Scientist: The target is an archaeal RNA-binding protein, possibly just one domain: MIGSSSGTSPWSEDVMRQQTIINHQIPCSRPLPMSLHHITWRATASGLADENVVADALAWLIGDDEAIEIERTTSYHGSELHMIEAKITRKGPALKALAMLGTANLQTILEELEQRLDESNTIHFRLDFNALIDGVVQLAEGDGPTVKGQTKVQVFPGQEGAAEAASTIEAAMKIADAAQE

The starting minibinder is: MERARQTLRRMLEYSARQGASQEQLEEALRNMIRNYYLFYPGFSDEELDELFRDMMEVIRRLMQ

In silico complex, binder last:
Amino acid sequence: MIGSSSGTSPWSEDVMRQQTIINHQIPCSRPLPMSLHHITWRATASGLADENVVADALAWLIGDDEAIEIERTTSYHGSELHMIEAKITRKGPALKALAMLGTANLQTILEELEQRLDESNTIHFRLDFNALIDGVVQLAEGDGPTVKGQTKVQVFPGQEGAAEAASTIEAAMKIADAAQE
Amino acid sequence: MERARQTLRRMLEYSARQGASQEQLEEALRNMIRNYYLFYPGFSDEELDELFRDMMEVIRRLMQ
């Protein structure tokens, strides 16, 4: 560990950047596995305007209209169901899609991780649809229409899922910070 | 670029049908454009400016 700089700087040294001074040769221990298996956004048209508008909002959100699928099926009772889904299964793009939530939303998810992370290492969150259609990515609060998001964290044997999920959210926050200029 | 125009136009048209004011539509457009540079690095600043101006004309026509 290097000697840290004096502690009154509003920009404290990035202590996570390098920690090799005392234990100097160990190249940084194994890389943090900050990756996702996938991220998925899903909405059902029953509480939303029309399927095309939902698809447009999701295409804008992920920057890729080719990842959007609309499924028109029939419910058990014969009613038409429209499910709109965007799914990204490549690890880099999935992490970028998570970063689209922005630092404030990601911080909220991190603080609430115990409630949002399930036993399958999937983090759950919902977006306010009315905000989304106006270009604002905002976690849902209250009773308005929502878009459900979920992302599966890659966790290898021997790792703890909550720790990996937190690290992955922090990586997405760094990406979001770098993109906000 | 044409897909981006279509996507943004339909989102703005929806918001206008829901009663959004011209100021709300303009702010929504600014929010939408900011998002594109994160995932569409192939758009130049000139292309984003063109997209913005095209969509501002859409907003003007919707509010007539």
């Amino acid at each position: 560990m290097i000697g840290s700089s004096s502690g009154t700087s509003p920009w404290s040294e990035d202590v996570m950047r390098q920690q090799t001074i005392i234990n100097h040769q160990i190249p940084c221990s194994r890389p943090l596995p900050m990756s996702l298996h996938h991220i998925t956004w899903r909405a059902t048209a029953s509480g939303l305007a029309d399927e095309n508008v939902v698809a447009d909002a999701l295409a804008w959100l992920i920057g890729d209209d080719e990842a959007i699928e609309i499924e028109r099926t029939t419910s058990y009772h014969g009613s038409e169901l429209h499910m709109i889904e965007a799914k990204i299964t490549r690890k880099g793009p999935a992490l970028k899609a998570l970063a689209m939530l922005g630092t404030a939303n990601l911080q909220t998810i991190l603080e609430e991780l115990e409630q949002r992370l399930d036993e399958s290492n999937t983090i759950h969150f919902r977006l306010d649809f009315n905000a989304l259609i106006d270009g604002v990515v905002q976690l849902a609060e209250g009773d308005g229409p929502t878009v459900k998001g979920q992302t599966k964290v890659q966790v290898f044997p021997g790792q703890e899922g909550a720790a990996e999920a937190a690290s992955t959210i922090e990586a997405a926050m760094k990406i979001a910070d770098a993109a906000q200029e | 670029m044409e897909r981006a125009r279509q996507t943004l136009r339909r989102m703005l048209e929806y918001s206008a049908r829901q009663g959004a004011s011209q100021e709300q539509l303009e702010e929504a457009l600014r929010n939408m454009i900011r998002n594109y540079y994160l995932f569409y690095p192939g758009f130049s600043d000139e292309e984003l400016d063109e997209l913005f101006r095209d969509m501002m004309e859409v907003i003007r026509r919707l509010m007539q």

Where do they meet?

Colleague: Two binder helices and a loop cover the target's nonpolar W60, M100 and I133, bordered by acidic D56, D65 and D134. All structures and binding changes here are computed, not measured. Each variant builds on the best design so far, the template.

Scientist: Binder R3 forms salt bridges with target D65 and E66, L8 grazes target W60, and M32 contacts target W60 and D134. What are R3Q, L8D and M32A likely to do to binding?

Colleague: Likely diminish it greatly. No reliable pose emerges. Lost charge pairing and nonpolar bulk could both contribute.

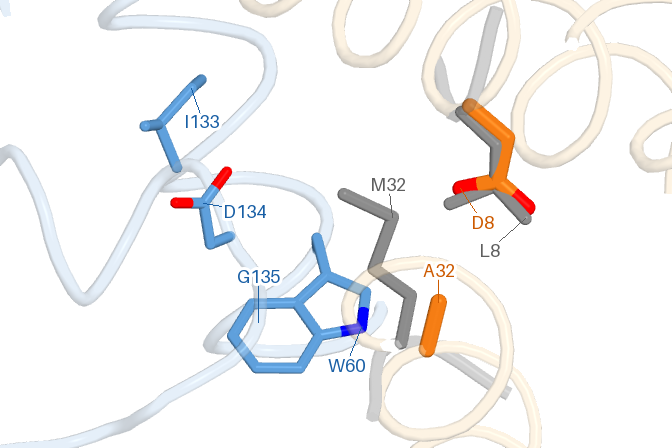
M32A and L8D overlaid on the template pose near target W60 and D134, with old side chains gray, new ones orange and target residues blue. In every panel, a dashed line is a polar contact in that particular model; the discussion ignores those that don't recur across predictions.

Scientist: Binder Y40 hydrogen-bonds to the backbone of target G63. Is Y40G worth it?

Colleague: Probably, yes. A gain is predicted, making this the template. G40 only brushes target K96, the binder shifts, and its F39 gains contact with target A99. Removing the ring may let the loop settle better.

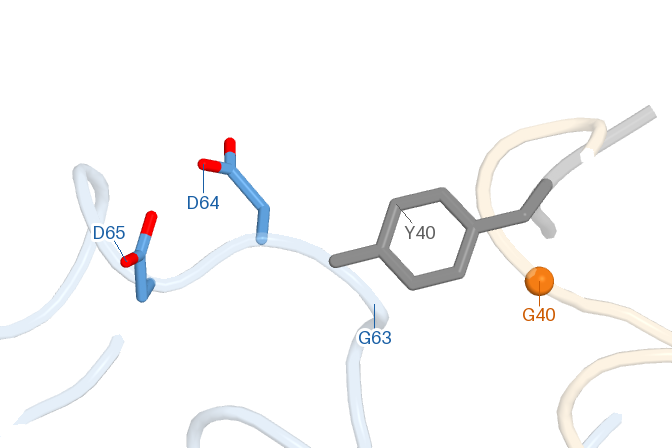
Y40G beside target G63, D64 and D65.

Scientist: Binder D45, in helix 3, has no lasting target contact. Tag D45E: better, worse or tie.

Colleague: A predicted tie, so the template stays. E45 also lacks a partner, though binder F39 loses a backbone hydrogen bond to target K96. Keeping the same charge outside the interface probably matters little.

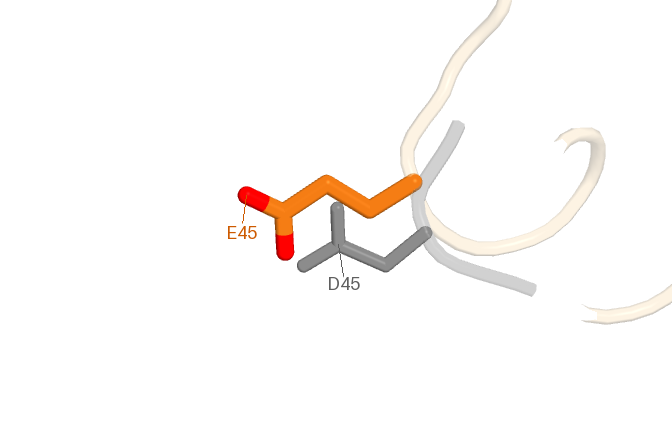
D45E, with no target residue nearby.

Scientist: Binder M11 touches target D56, A57, W60 and I133; Y14 touches target V53 and I133; F39 touches target K96, A99, M100 and A179. What should M11I, Y14F and F39K do to binding?

Colleague: Likely weaken it severely, leaving the pose uncertain. A charged lysine on a nonpolar patch is suspect, but the swaps aren't separated.

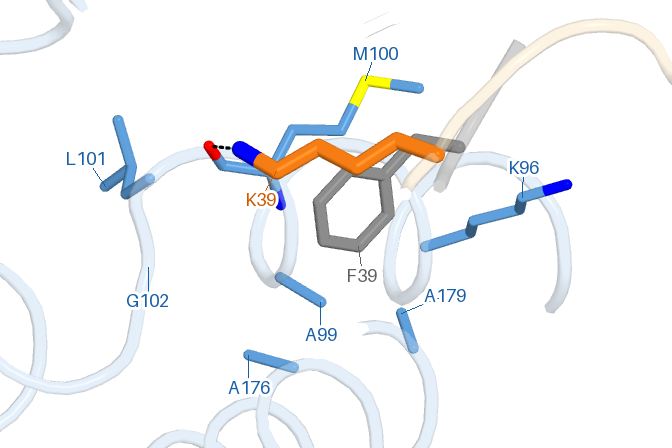
F39K near target K96, A99 and M100.

Scientist: Binder T7 rests on target D56, while S15 hydrogen-bonds to target D134 and A28 lies against it. Are T7R, S15V and A28R worthwhile?

Colleague: Probably not; predicted binding falls sharply, without a dependable pose. Valine cannot make serine's hydrogen bond, and the arginines may be too bulky despite their complementary charge.

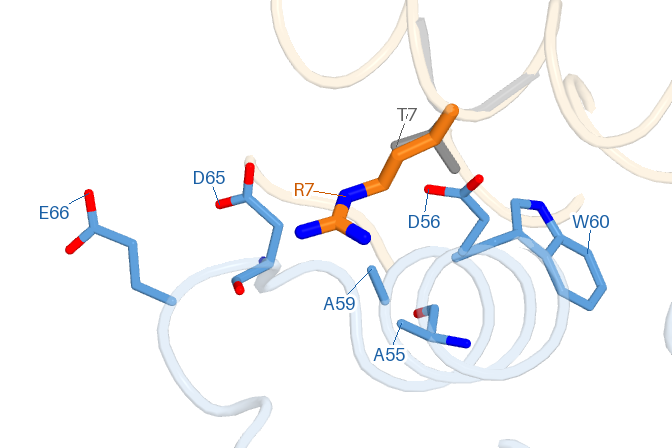
T7R overlaid on the template pose near target D56 and D65.

Scientist: How would you tag T7I alone, at that same contact with target D56?

Colleague: Better, by prediction, and it joins the template. I7 keeps the contact, and binder R3 gains a salt bridge to target D56. Isoleucine is branched like threonine and may fill the space more fully.

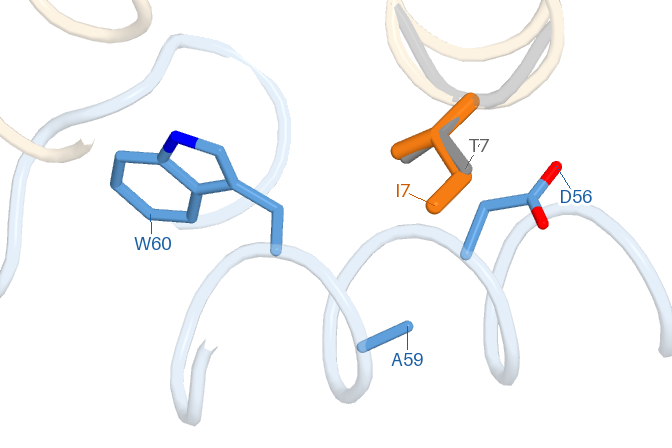
T7I near target D56, A59 and W60, with the old binder overlaid on the new pose.

Scientist: What's S15Q likely to do to binding, given serine's hydrogen bond to target D134?

Colleague: Likely diminish it greatly. Q15 keeps that bond and reaches target I133, but the binder moves and its R3 loses the bridge to target D56. The longer side chain may displace helix 1.

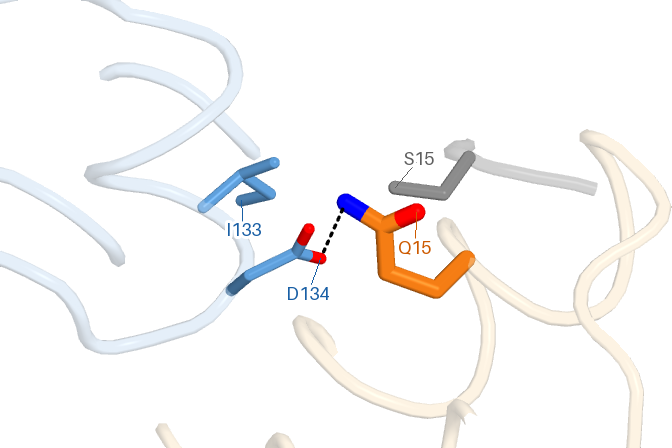
S15Q beside target I133 and D134.

Scientist: In helix 2, binder N31 hydrogen-bonds to target D134's backbone and touches G135 beside it. Is N31S worth making?

Colleague: Probably not; binding is predicted to fall. S31 still touches target G135 but seems too short to make the hydrogen bond.

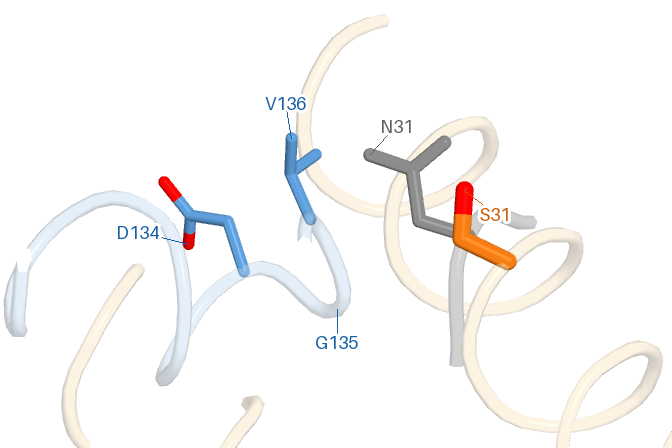
N31S beside target D134, G135 and V136.

Scientist: Binder M11 sits among target D56, A57, W60 and I133. Is M11Y better, worse or a tie?

Colleague: Far worse in the prediction, with no convincing placement. A rigid aromatic ring may not fit where flexible methionine does.

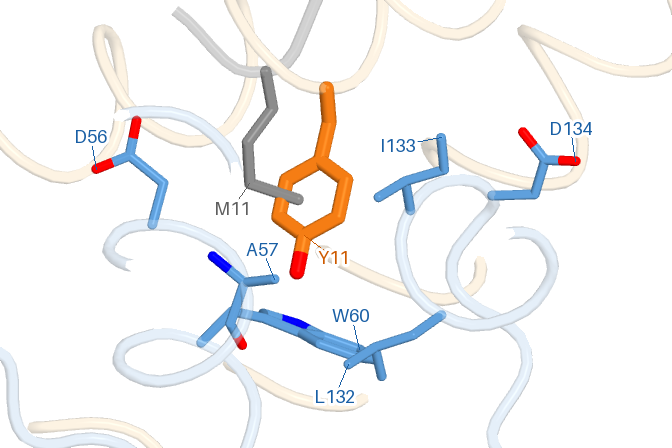
M11Y near target A57, W60 and I133.

Scientist: Binder I7 touches target D56, N35 hydrogen-bonds to target W60's backbone, and F39 covers target A99, M100 and A179. How might I7S, N35S and F39Y affect binding?

Colleague: Likely reduce it drastically. The pose is unresolved. The serines may leave gaps, and tyrosine's hydroxyl may be costly to bury, but none can be singled out.

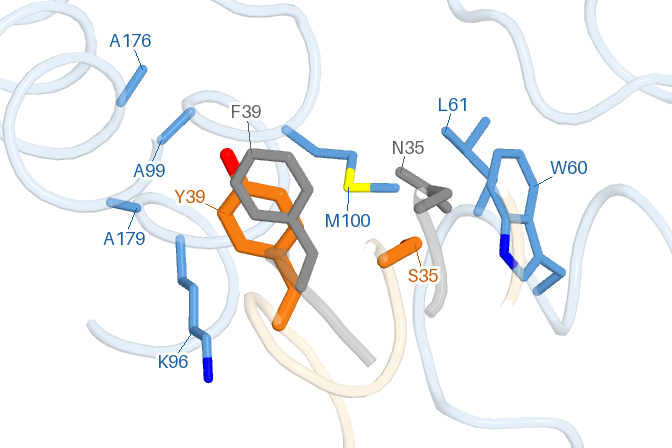
F39Y and N35S near target W60, K96 and M100.

Scientist: Binder A28 lies against target D134. Is A28S worth it?

Colleague: Not for binding; no change is expected, and the template stands. S28 keeps the contact. Binder G40 gains a backbone hydrogen bond to target K96 while R3 loses its bridge to target D56, perhaps an even trade.

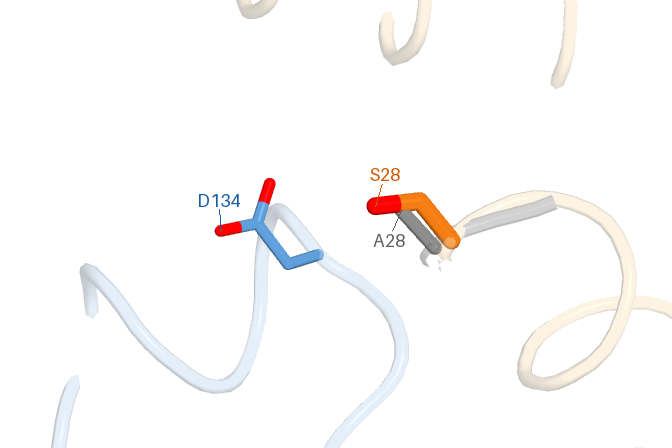
A28S beside target D134.

Scientist: Binder I33, in helix 2, leans on target W11. Which tag does I33Y get?

Colleague: Worse, as modelled. Y33 finds no stable contact and the binder repositions, its N35 reaching target M100 and its R3 losing the bridge to target D56. The smaller isoleucine apparently suits this spot better.

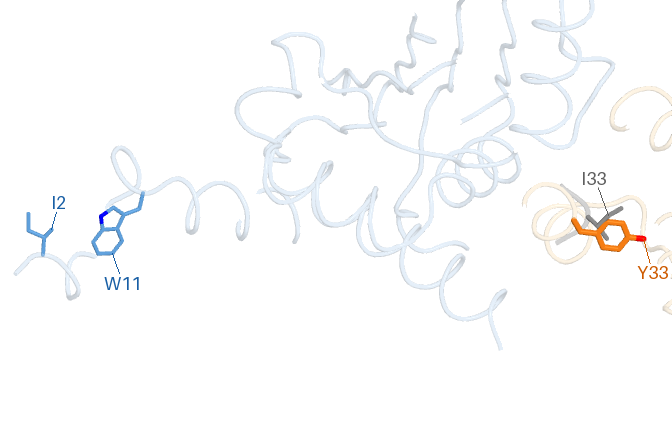
I33Y near target I2 and W11.

Scientist: Binder N35 touches target W60 and bonds to its backbone, while L38 touches target Q180. What are N35P and L38F likely to do to binding?

Colleague: Likely enhance it, and both enter the template. In a shifted pose, P35 meets target W60 and M100, and F38 meets target A179. Position 35's hydrogen bond goes, as does binder M32's packing against target W60. Proline usually strains helices, but the pair's nonpolar contacts may outweigh these costs.

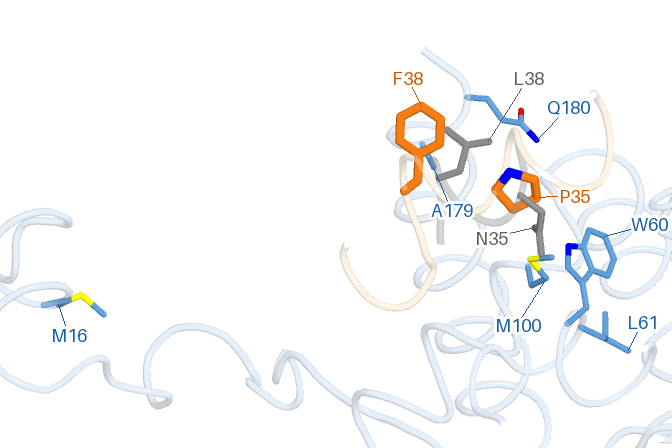
N35P and L38F near target W60, M100 and A179.

Scientist: Binder Y14, in helix 1, covers target A49, V53 and I133. Would Y14K be worthwhile?

Colleague: Probably not; a large loss of binding is predicted, with no trustworthy pose. Lysine presumably cannot replace a broad ring on this nonpolar surface.

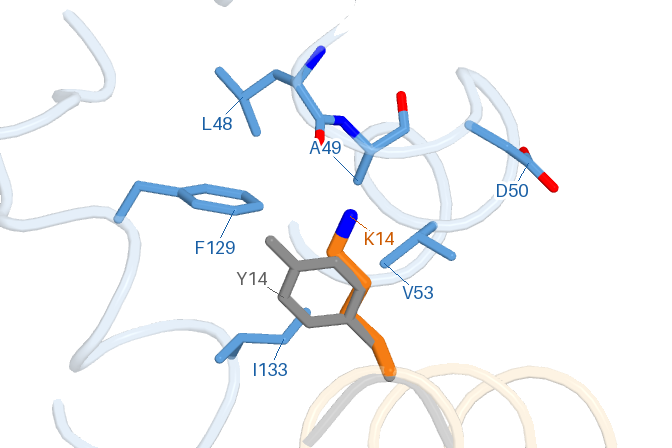
Y14K overlaid on the template pose near target A49, V53 and I133.

Scientist: Binder Y36 only skims target W60. Tag Y36M: better, worse or tie.

Colleague: A predicted tie, so Y36 stays. M36 is similarly peripheral, which may explain the tolerance. Binder R10 and M32 gain packing against target D56 and W60 respectively, without evident benefit.

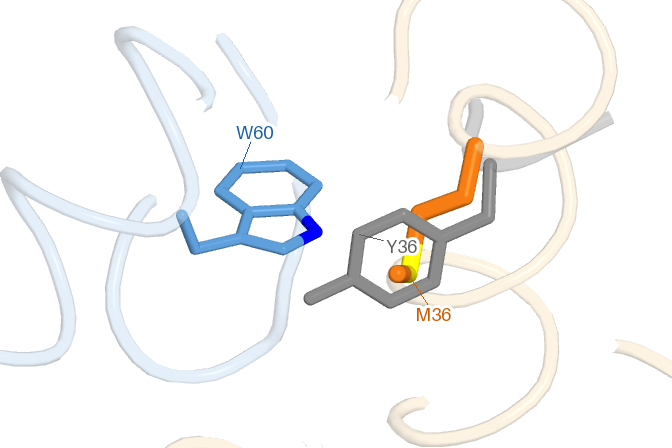
Y36M beside target W60.

Scientist: Binder M11 contacts target A57, W60 and I133. M32 touches target D134 and has a backbone hydrogen bond to target W60, while binder Y37 has no regular partner. What should M11L, M32L and Y37A do to binding?

Colleague: Likely strengthen it, and all three are kept. L11 meets target D56 and A57; L32 retains the bond and nestles against target W60, D134 and G135; A37 remains unengaged. Binder R10 gains packing against target V53 and D56, and F38 gains a backbone hydrogen bond to target K96. The less flexible leucines may seat the helices better, though individual contributions are unknown.

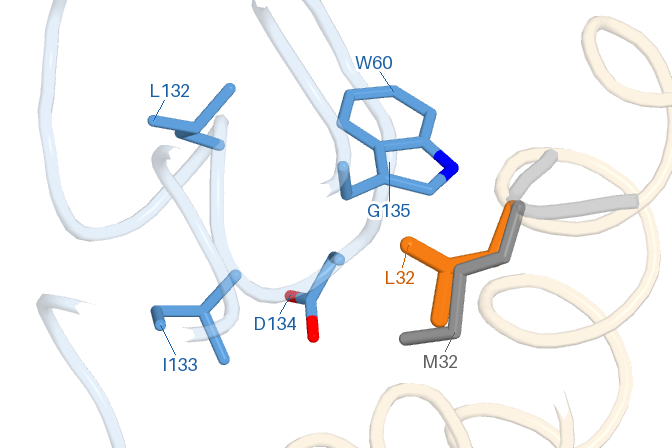
M32L near target W60, D134 and G135.

Scientist: Which design comes out best overall?

Colleague: The one carrying T7I, M11L, M32L, N35P, Y37A, L38F and Y40G, predicted to bind far better than the start: MERARQILRRLLEYSARQGASQEQLEEALRNLIRPYAFFGPGFSDEELDELFRDMMEVIRRLMQ

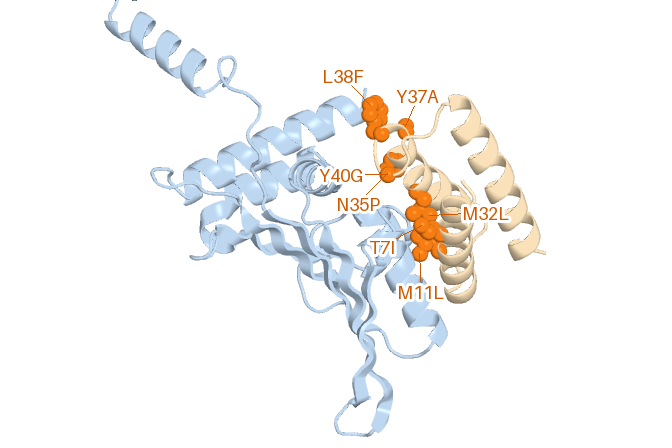
The final complex, with the target pale blue, the binder pale orange and changed side chains as orange spheres.

Scientist: So what does this target want from a binder?

Colleague: The predictions favor nonpolar packing edged with polar contacts. On the binder, that means aliphatic I7, L11 and L32 around target D56, A57 and W60, and aromatic Y14 over target V53 and I133. Binder P35, F38 and F39 cover the target's M100 and A179 region, followed by glycine at 40. Binder R3 and R10 pair with target acids, while S15 and N31 hydrogen-bond to target D134.

They disfavor tyrosine at binder positions 11 and 33, lysine at 14, glutamine at 15 and serine at 31. The case against lysine or tyrosine at 39 is less certain, because those swaps come only in combinations.